A minibinder against a secreted protein

Target, a secreted protein or one domain of it: MVTMTARNPDAVEHTASPTVGAVMVDQRNGKVGVVMGHVGPYVQLRPPRGGREWDVPPEDVRPPTPTEELSAKVAVANRRWGR

Starting binder: MSEKEKRELNKELKKALKKEIEIVERERPGEKDQIRTLKAAHSLVSRGYDIEQPKPGSKNPPPKFLNEIWELLNQ

All structures and binding effects described here were predicted by computation, and none was measured.

1. E20D, in the binder's first helix, gave a predicted loss against the starting design, which remained the parent, the best design so far. E20 had formed a salt bridge with target R49 and rested against target V74 and A75. The aspartate variant could not be placed confidently on the target. Since the charge was unchanged, the position probably needed the longer reach of glutamate.

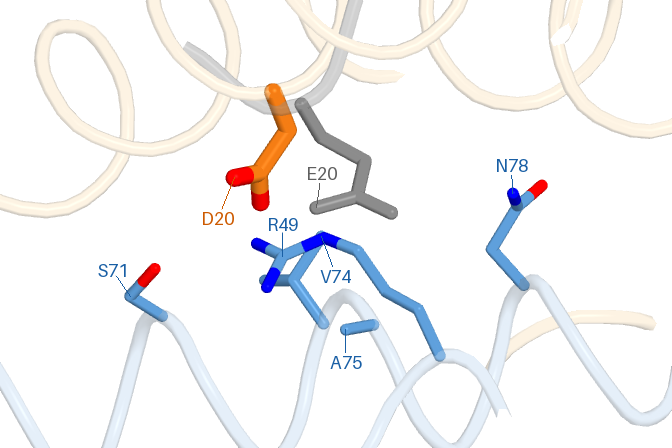
E20D overlaid on the parent's pose, with the old side chain gray, the new one orange and target residues, including R49, V74 and A75, blue. The close-ups each come from a single predicted structure, whose polar contacts are dashed; the text goes by what most predictions agree on, which may be fewer bonds.

2. F65W, in the third helix, led to a predicted loss and was dropped. F65 had lain against target A77, N78 and W81, and no reliable binding arrangement emerged with tryptophan. The larger ring may have been hard to fit against this stretch of target helix.

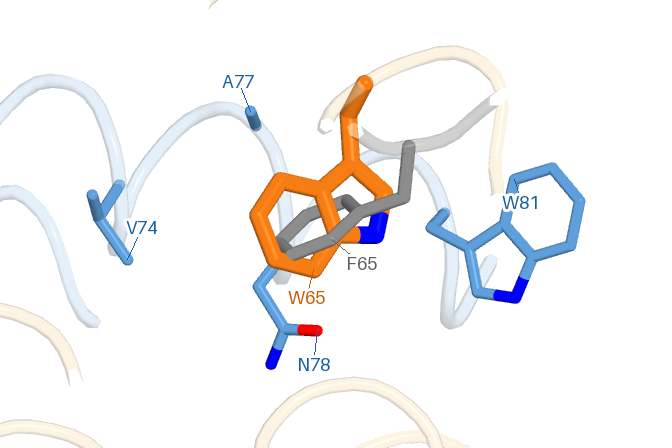
F65W with target V74, A77, N78 and W81.

3. E68M, in the third helix, produced a large predicted gain and became the parent. E68 had touched target A77 and formed a salt bridge with target R80. Methionine gave up that bridge but packed against target A77, R80 and W81, while binder T37 also came into contact with W81. This patch apparently rewarded nonpolar coverage more than charge pairing, which fits the hydrocarbon surface offered by an alanine, an indole ring and an arginine's stem.

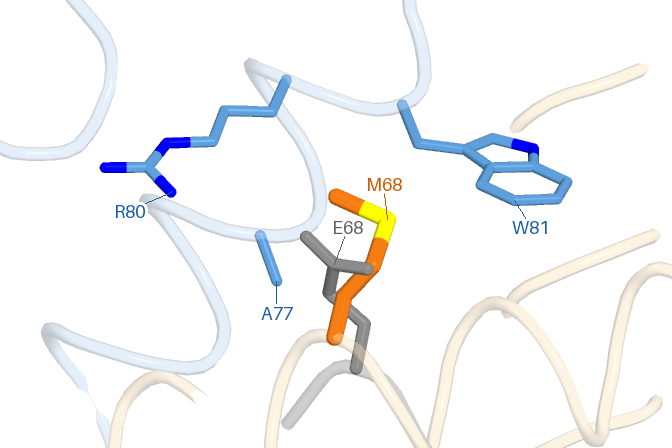
E68M with target A77, R80 and W81.

4. L13G, in the first helix, caused a large predicted loss and was not kept. L13 had leaned on target L70, and the glycine variant had no dependable pose. Glycine removes the hydrophobic side chain and also tends to destabilize helices, so either effect could have contributed.

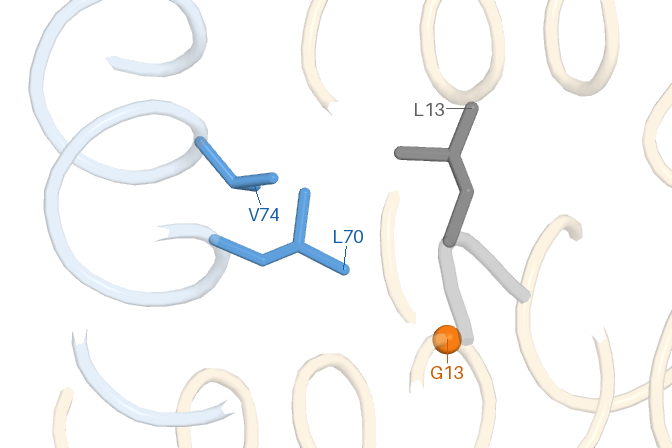
L13G with target L70 and V74.

5. With K64E, in the third helix, the predicted loss was large, and the parent stayed. K64 had lain against target W81, whereas the variant's placement was uncertain. Glutamate offers less hydrocarbon to an aromatic ring than lysine does, and its negative charge is poorly suited to the ring's electron-rich face, which may explain the result.

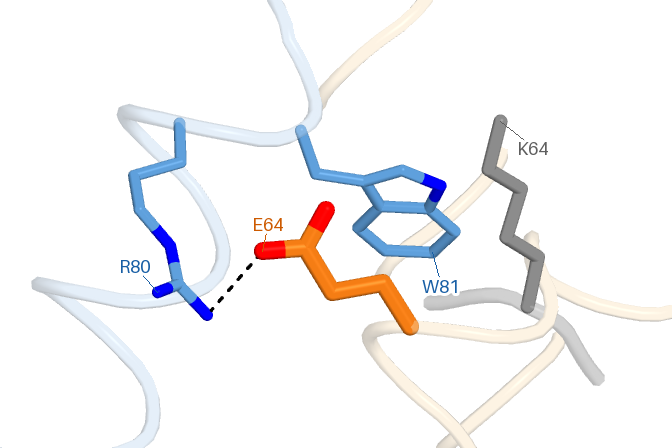
K64E with target R80 and W81.

6. L13F and E20V, both in the first helix, together brought a large predicted loss and were discarded. In the parent, L13 met target L70, while E20 paired with target R49, hydrogen-bonded to N78 and packed along V74, A75 and N78. The variant yielded no trustworthy complex. Valine cannot make those polar bonds and phenylalanine may have crowded L70, but the two effects were not separated.

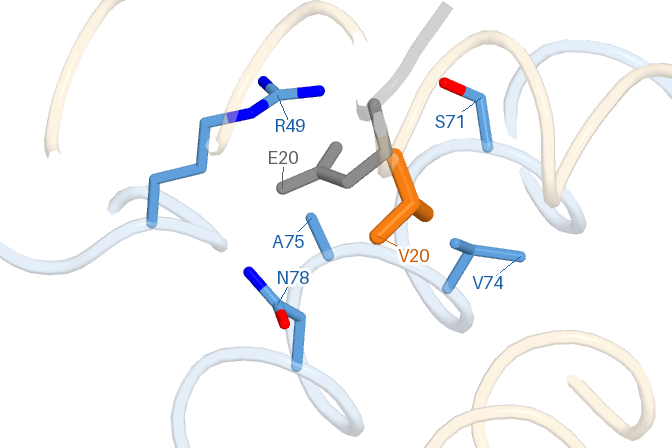
E20V overlaid on the parent's pose, with target R49, V74, A75 and N78.

7. E12M in the first helix, with P63I and K64R in the third, gave a predicted gain, and all three were carried forward. Binder position 12 exchanged a hydrogen bond to target T67 for packing against target P66. R64 stayed against target W81, and position 63 made no consistent contact before or after. Elsewhere, binder A16 left target L70, binder Q34 left target G82, and binder K19 approached the similarly charged target R49. Nonpolar packing, arginine's affinity for aromatic rings or removal of a helical proline could each have helped the prediction, and none was isolated.

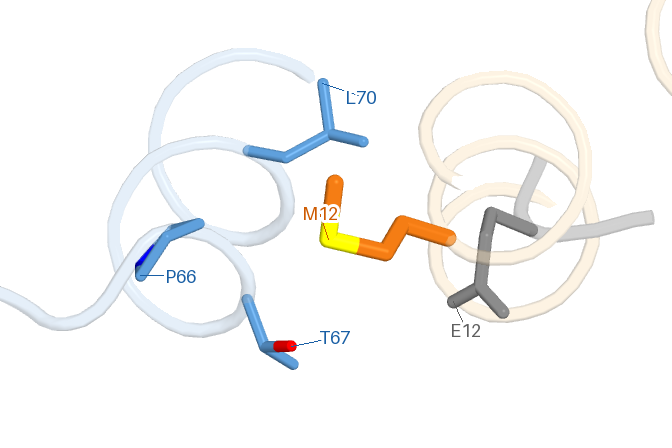
E12M with target P66, T67 and L70.

8. L72Q, near the end of the third helix, came out as a predicted loss and was set aside. L72 had covered target K73, V76 and A77. Glutamine retained the packing and backbone hydrogen bond with K73 but no longer reached V76 or A77. Its polar amide may have been a poor neighbour for those nonpolar residues, although the missing contacts alone did not establish a cause.

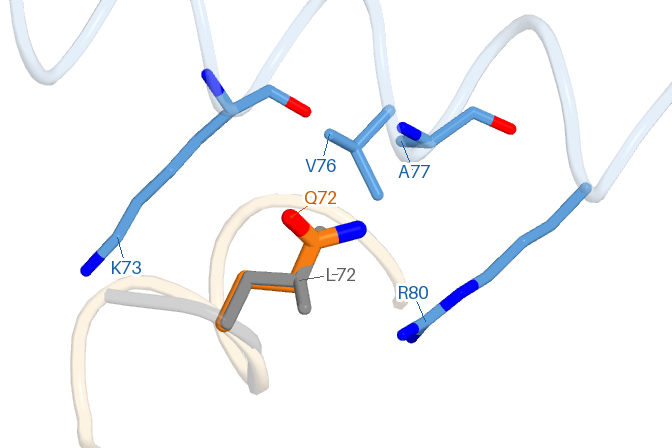
L72Q with target K73, V76, A77 and R80.

9. Pairing E20S with L72S resulted in a large predicted loss, leaving the parent in place. S20 only grazed target V74, without glutamate's bonds to target R49 and N78. S72 kept its hold on target K73 and added a hydrogen bond there, but lost V76 and A77. Binder E27 picked up a salt bridge to R49, and binder Q34 shifted its packing from N78 to target W81. Removal of the E20 network was a plausible cause, though this design alone could not apportion the loss.

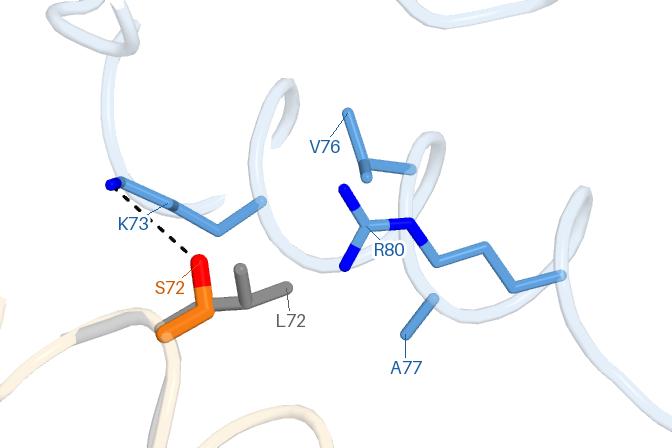
L72S with target K73, V76, A77 and R80.

10. I23E, Q34W and L72Y, one in each helix, amounted to a large predicted loss and were not adopted. E23 still touched target R49 but formed no salt bridge. W34 kept a hydrogen bond to target N78, lost the one to its backbone and moved its packing to target W81. Y72 met target K73 and V76 but not A77. Binder R64 moved from W81 to target R83, binder L38 left N78 and binder M68 left target R80, although binder M12 gained target L70. The bulky rings may have disturbed their neighbours, but no single substitution could be blamed.

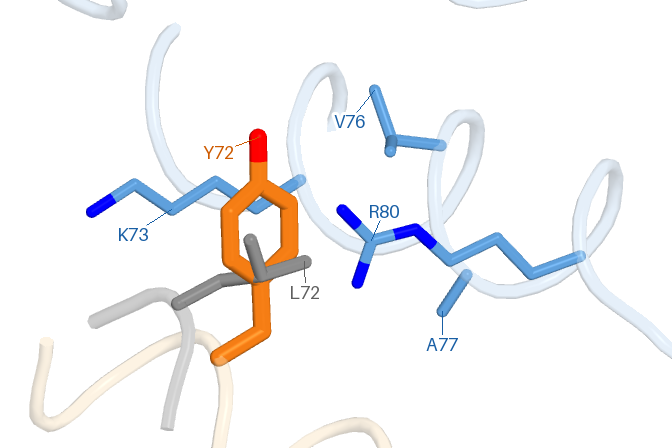
L72Y with target K73, V76, A77 and R80.

11. V24T in the first helix and E52T in a loop yielded a predicted gain and formed the new parent. V24 had only brushed target N78, whereas threonine, similar in size but bearing a hydroxyl, hydrogen-bonded to it. Binder L73 gained contact with target K73, and binder Q34 stopped packing against N78. Position 52 had no persistent target contact in either form, making the new hydrogen bond the likelier explanation, though V24T was not tested alone.

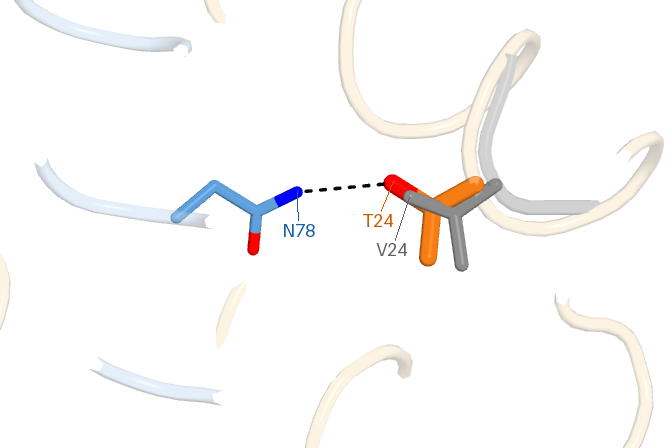
V24T with target N78.

12. K19D in the first helix and M68I in the third left predicted binding about the same, and the parent was retained. Neither residue at binder position 19 engaged the target steadily. I68 preserved methionine's contacts with target A77 and W81 but not R80, suggesting that nonpolar coverage of A77 and W81 was the more important part of this position's role.

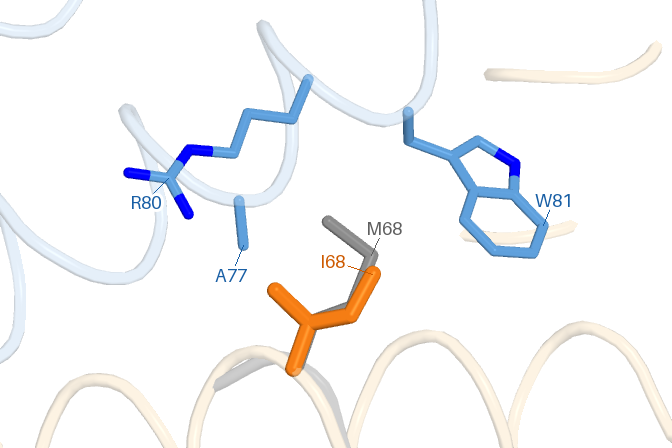
M68I with target A77, R80 and W81.

13. F65I made no appreciable predicted difference and was not carried forward. Isoleucine still met target A77 and W81 but lost N78, and binder M12 lost a contact with target T67. An aromatic ring therefore seemed unnecessary at position 65, where a smaller hydrophobic side chain served about as well.

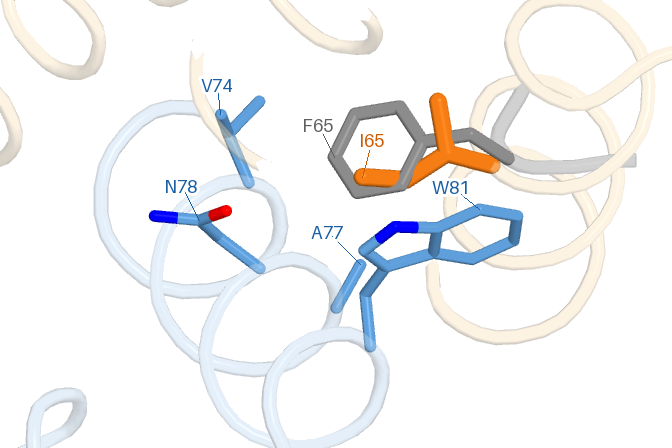
F65I with target V74, A77, N78 and W81.

14. F65M and L73W, both in the third helix, were predicted to be roughly neutral together, so the parent stood. Of phenylalanine's partners, M65 kept only target W81. Binder position 73 went from target L70 and K73 to target P66, E69 and L70, and binder M12 also reached L70. Both substitutions may have been tolerated, or added packing at one site may have offset reduced packing at the other.

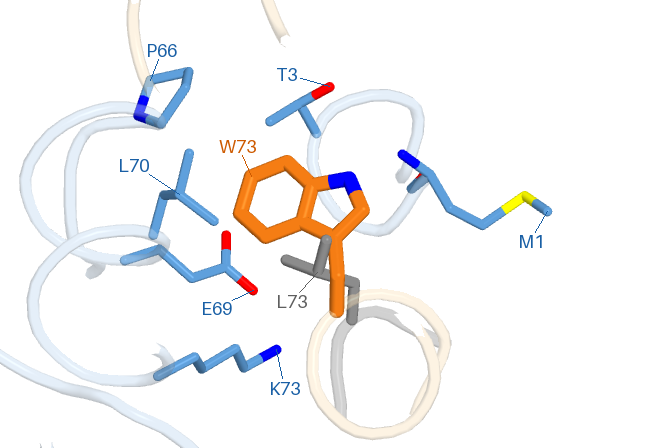
L73W with target P66, E69, L70 and K73.

15. T37Y in the second helix, combined with F65I and L72D, registered a predicted loss and was dropped. Y37 stayed against target W81, and I65 touched only W81, while binder I69 picked up target A77. D72 added a salt bridge to its contacts with target K73 but gave up V76 and A77. Because F65I alone had been neutral, the loss probably arose from T37Y, L72D or the combination.

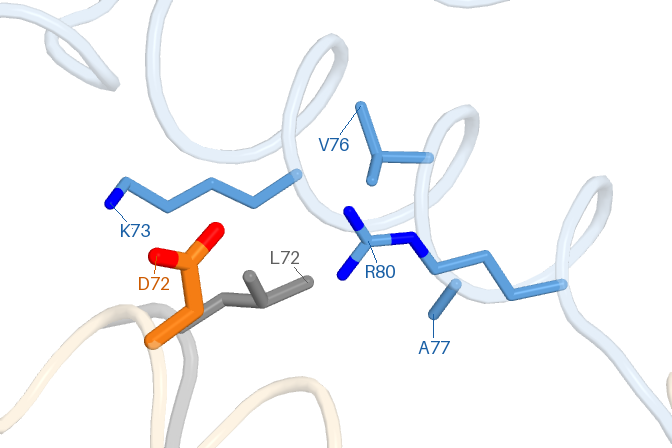
L72D with target K73, V76, A77 and R80.

16. L72S on its own showed neither a clear predicted gain nor a loss, and the parent kept leucine. Serine retained only the backbone hydrogen bond to target K73, and binder L73 also lost its contact with K73. Leucine's packing on target K73, V76 and A77 thus appeared dispensable in this parent, so lost contacts did not readily explain the earlier L72Q result. The outcome also pointed toward E20S as the main liability in design 9, although that design had a different parent.

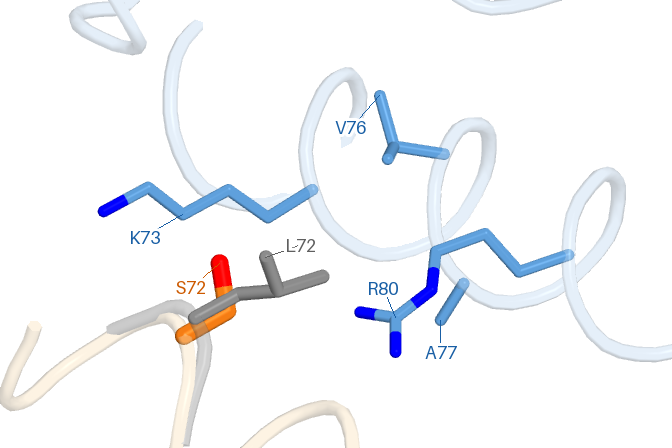
L72S with target K73, V76, A77 and R80.

17. For Q34E with F65W, the result was a predicted loss, and neither was kept. E34 hydrogen-bonded to and packed against target N78 but lost glutamine's bond to the N78 backbone and its contact with target W81. A charged glutamate cannot donate a hydrogen bond as glutamine can. W65 added target V74 to phenylalanine's partners and binder I69 gained target A77, but binder M68, L72 and L73 lost target R80, V76 and K73, respectively. Tryptophan may have displaced the third helix, consistent with design 2, though Q34E could also have contributed.

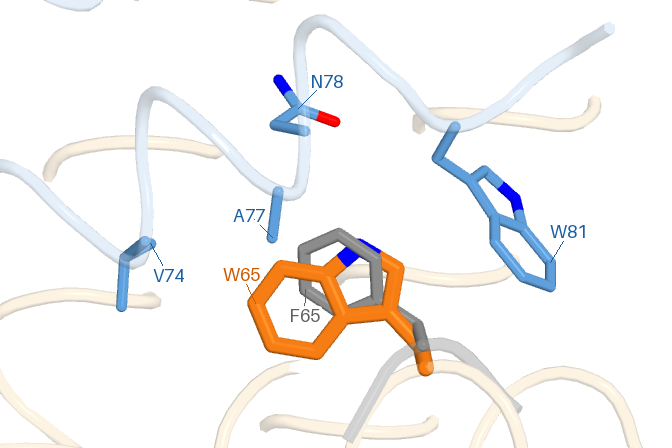
F65W with target V74, A77, N78 and W81.

18. T37Q left the prediction essentially level and was not taken up. Glutamine maintained threonine's packing against target W81 and added a hydrogen bond to it. That bond may merely have replaced one with water, giving little net benefit.

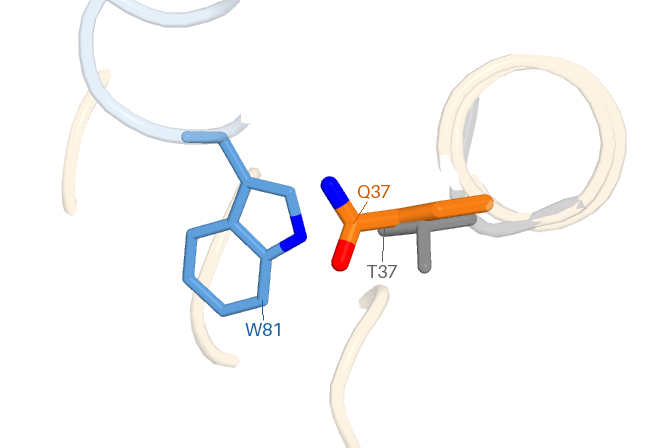
T37Q with target W81.

19. L17Y and E20L in the first helix, with L38Q in the second, incurred a large predicted loss, and the parent was unchanged. L17 had only skimmed target V74, E20 had bonded to target R49 and N78, and L38 had rested on N78. No credible pose was found for the variant. The result matched the other designs lacking E20, although a bulkier residue at 17 or a polar one at 38 may have added to it.

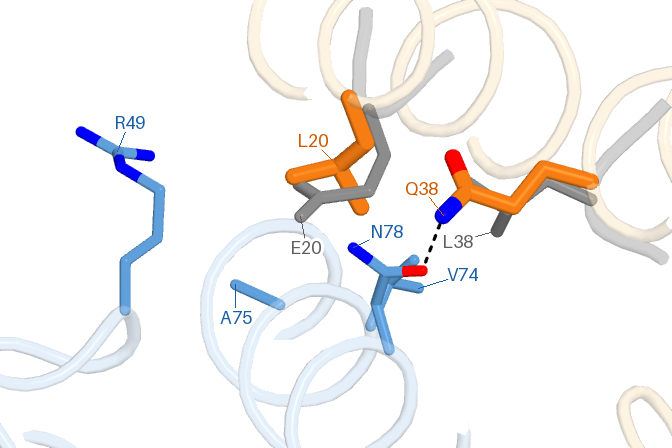
E20L and L38Q with target R49, V74, A75 and N78.

Design 11 was the best overall, with a large predicted gain over the start and a confidently modelled interface. It carried E12M, V24T, E52T, P63I, K64R and E68M.

Final binder: MSEKEKRELNKMLKKALKKEIEITERERPGEKDQIRTLKAAHSLVSRGYDITQPKPGSKNPPIRFLNMIWELLNQ

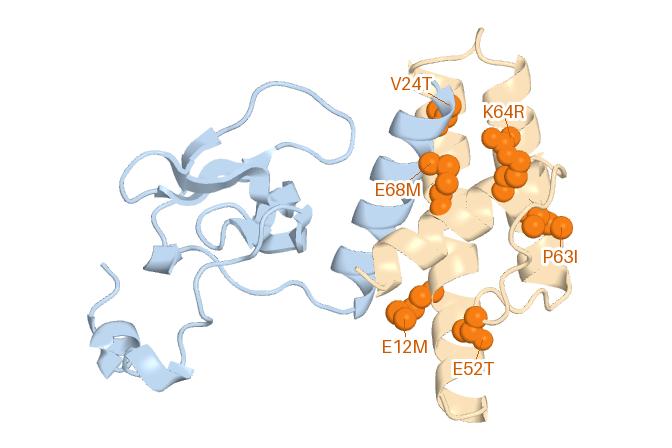
The final complex, with the target pale blue, the binder pale orange and side chains that differ from the start as orange spheres.

The predictions favored a binder that covered the target's helical surface from P66 to W81 with nonpolar groups while supplying polar partners for target R49 and N78. Glutamate at binder position 20 served both of those residues, and every design that replaced it lost ground, even with aspartate. Binder T24 and Q34 completed the hydrogen bonding around N78, although neither was tested in isolation. Near target L70, leucine remained the preferred residue at binder position 13.

Around target A77 and W81, the predictions favored a hydrophobic residue at binder position 68, with methionine giving the clearest single gain and isoleucine apparently tolerated. Position 65 suited phenylalanine or isoleucine, and position 64 a long, positively charged lysine or arginine. Binder positions 37 and 72 allowed some variation, accepting glutamine and serine, respectively. The choices to avoid were glycine at 13, glutamate at 64 or 68, tryptophan at 65 and glutamine at 72. An added hydrogen bond or salt bridge did not by itself ensure a predicted gain, and the favored designs kept both the E20 network and the nonpolar packing around target W81.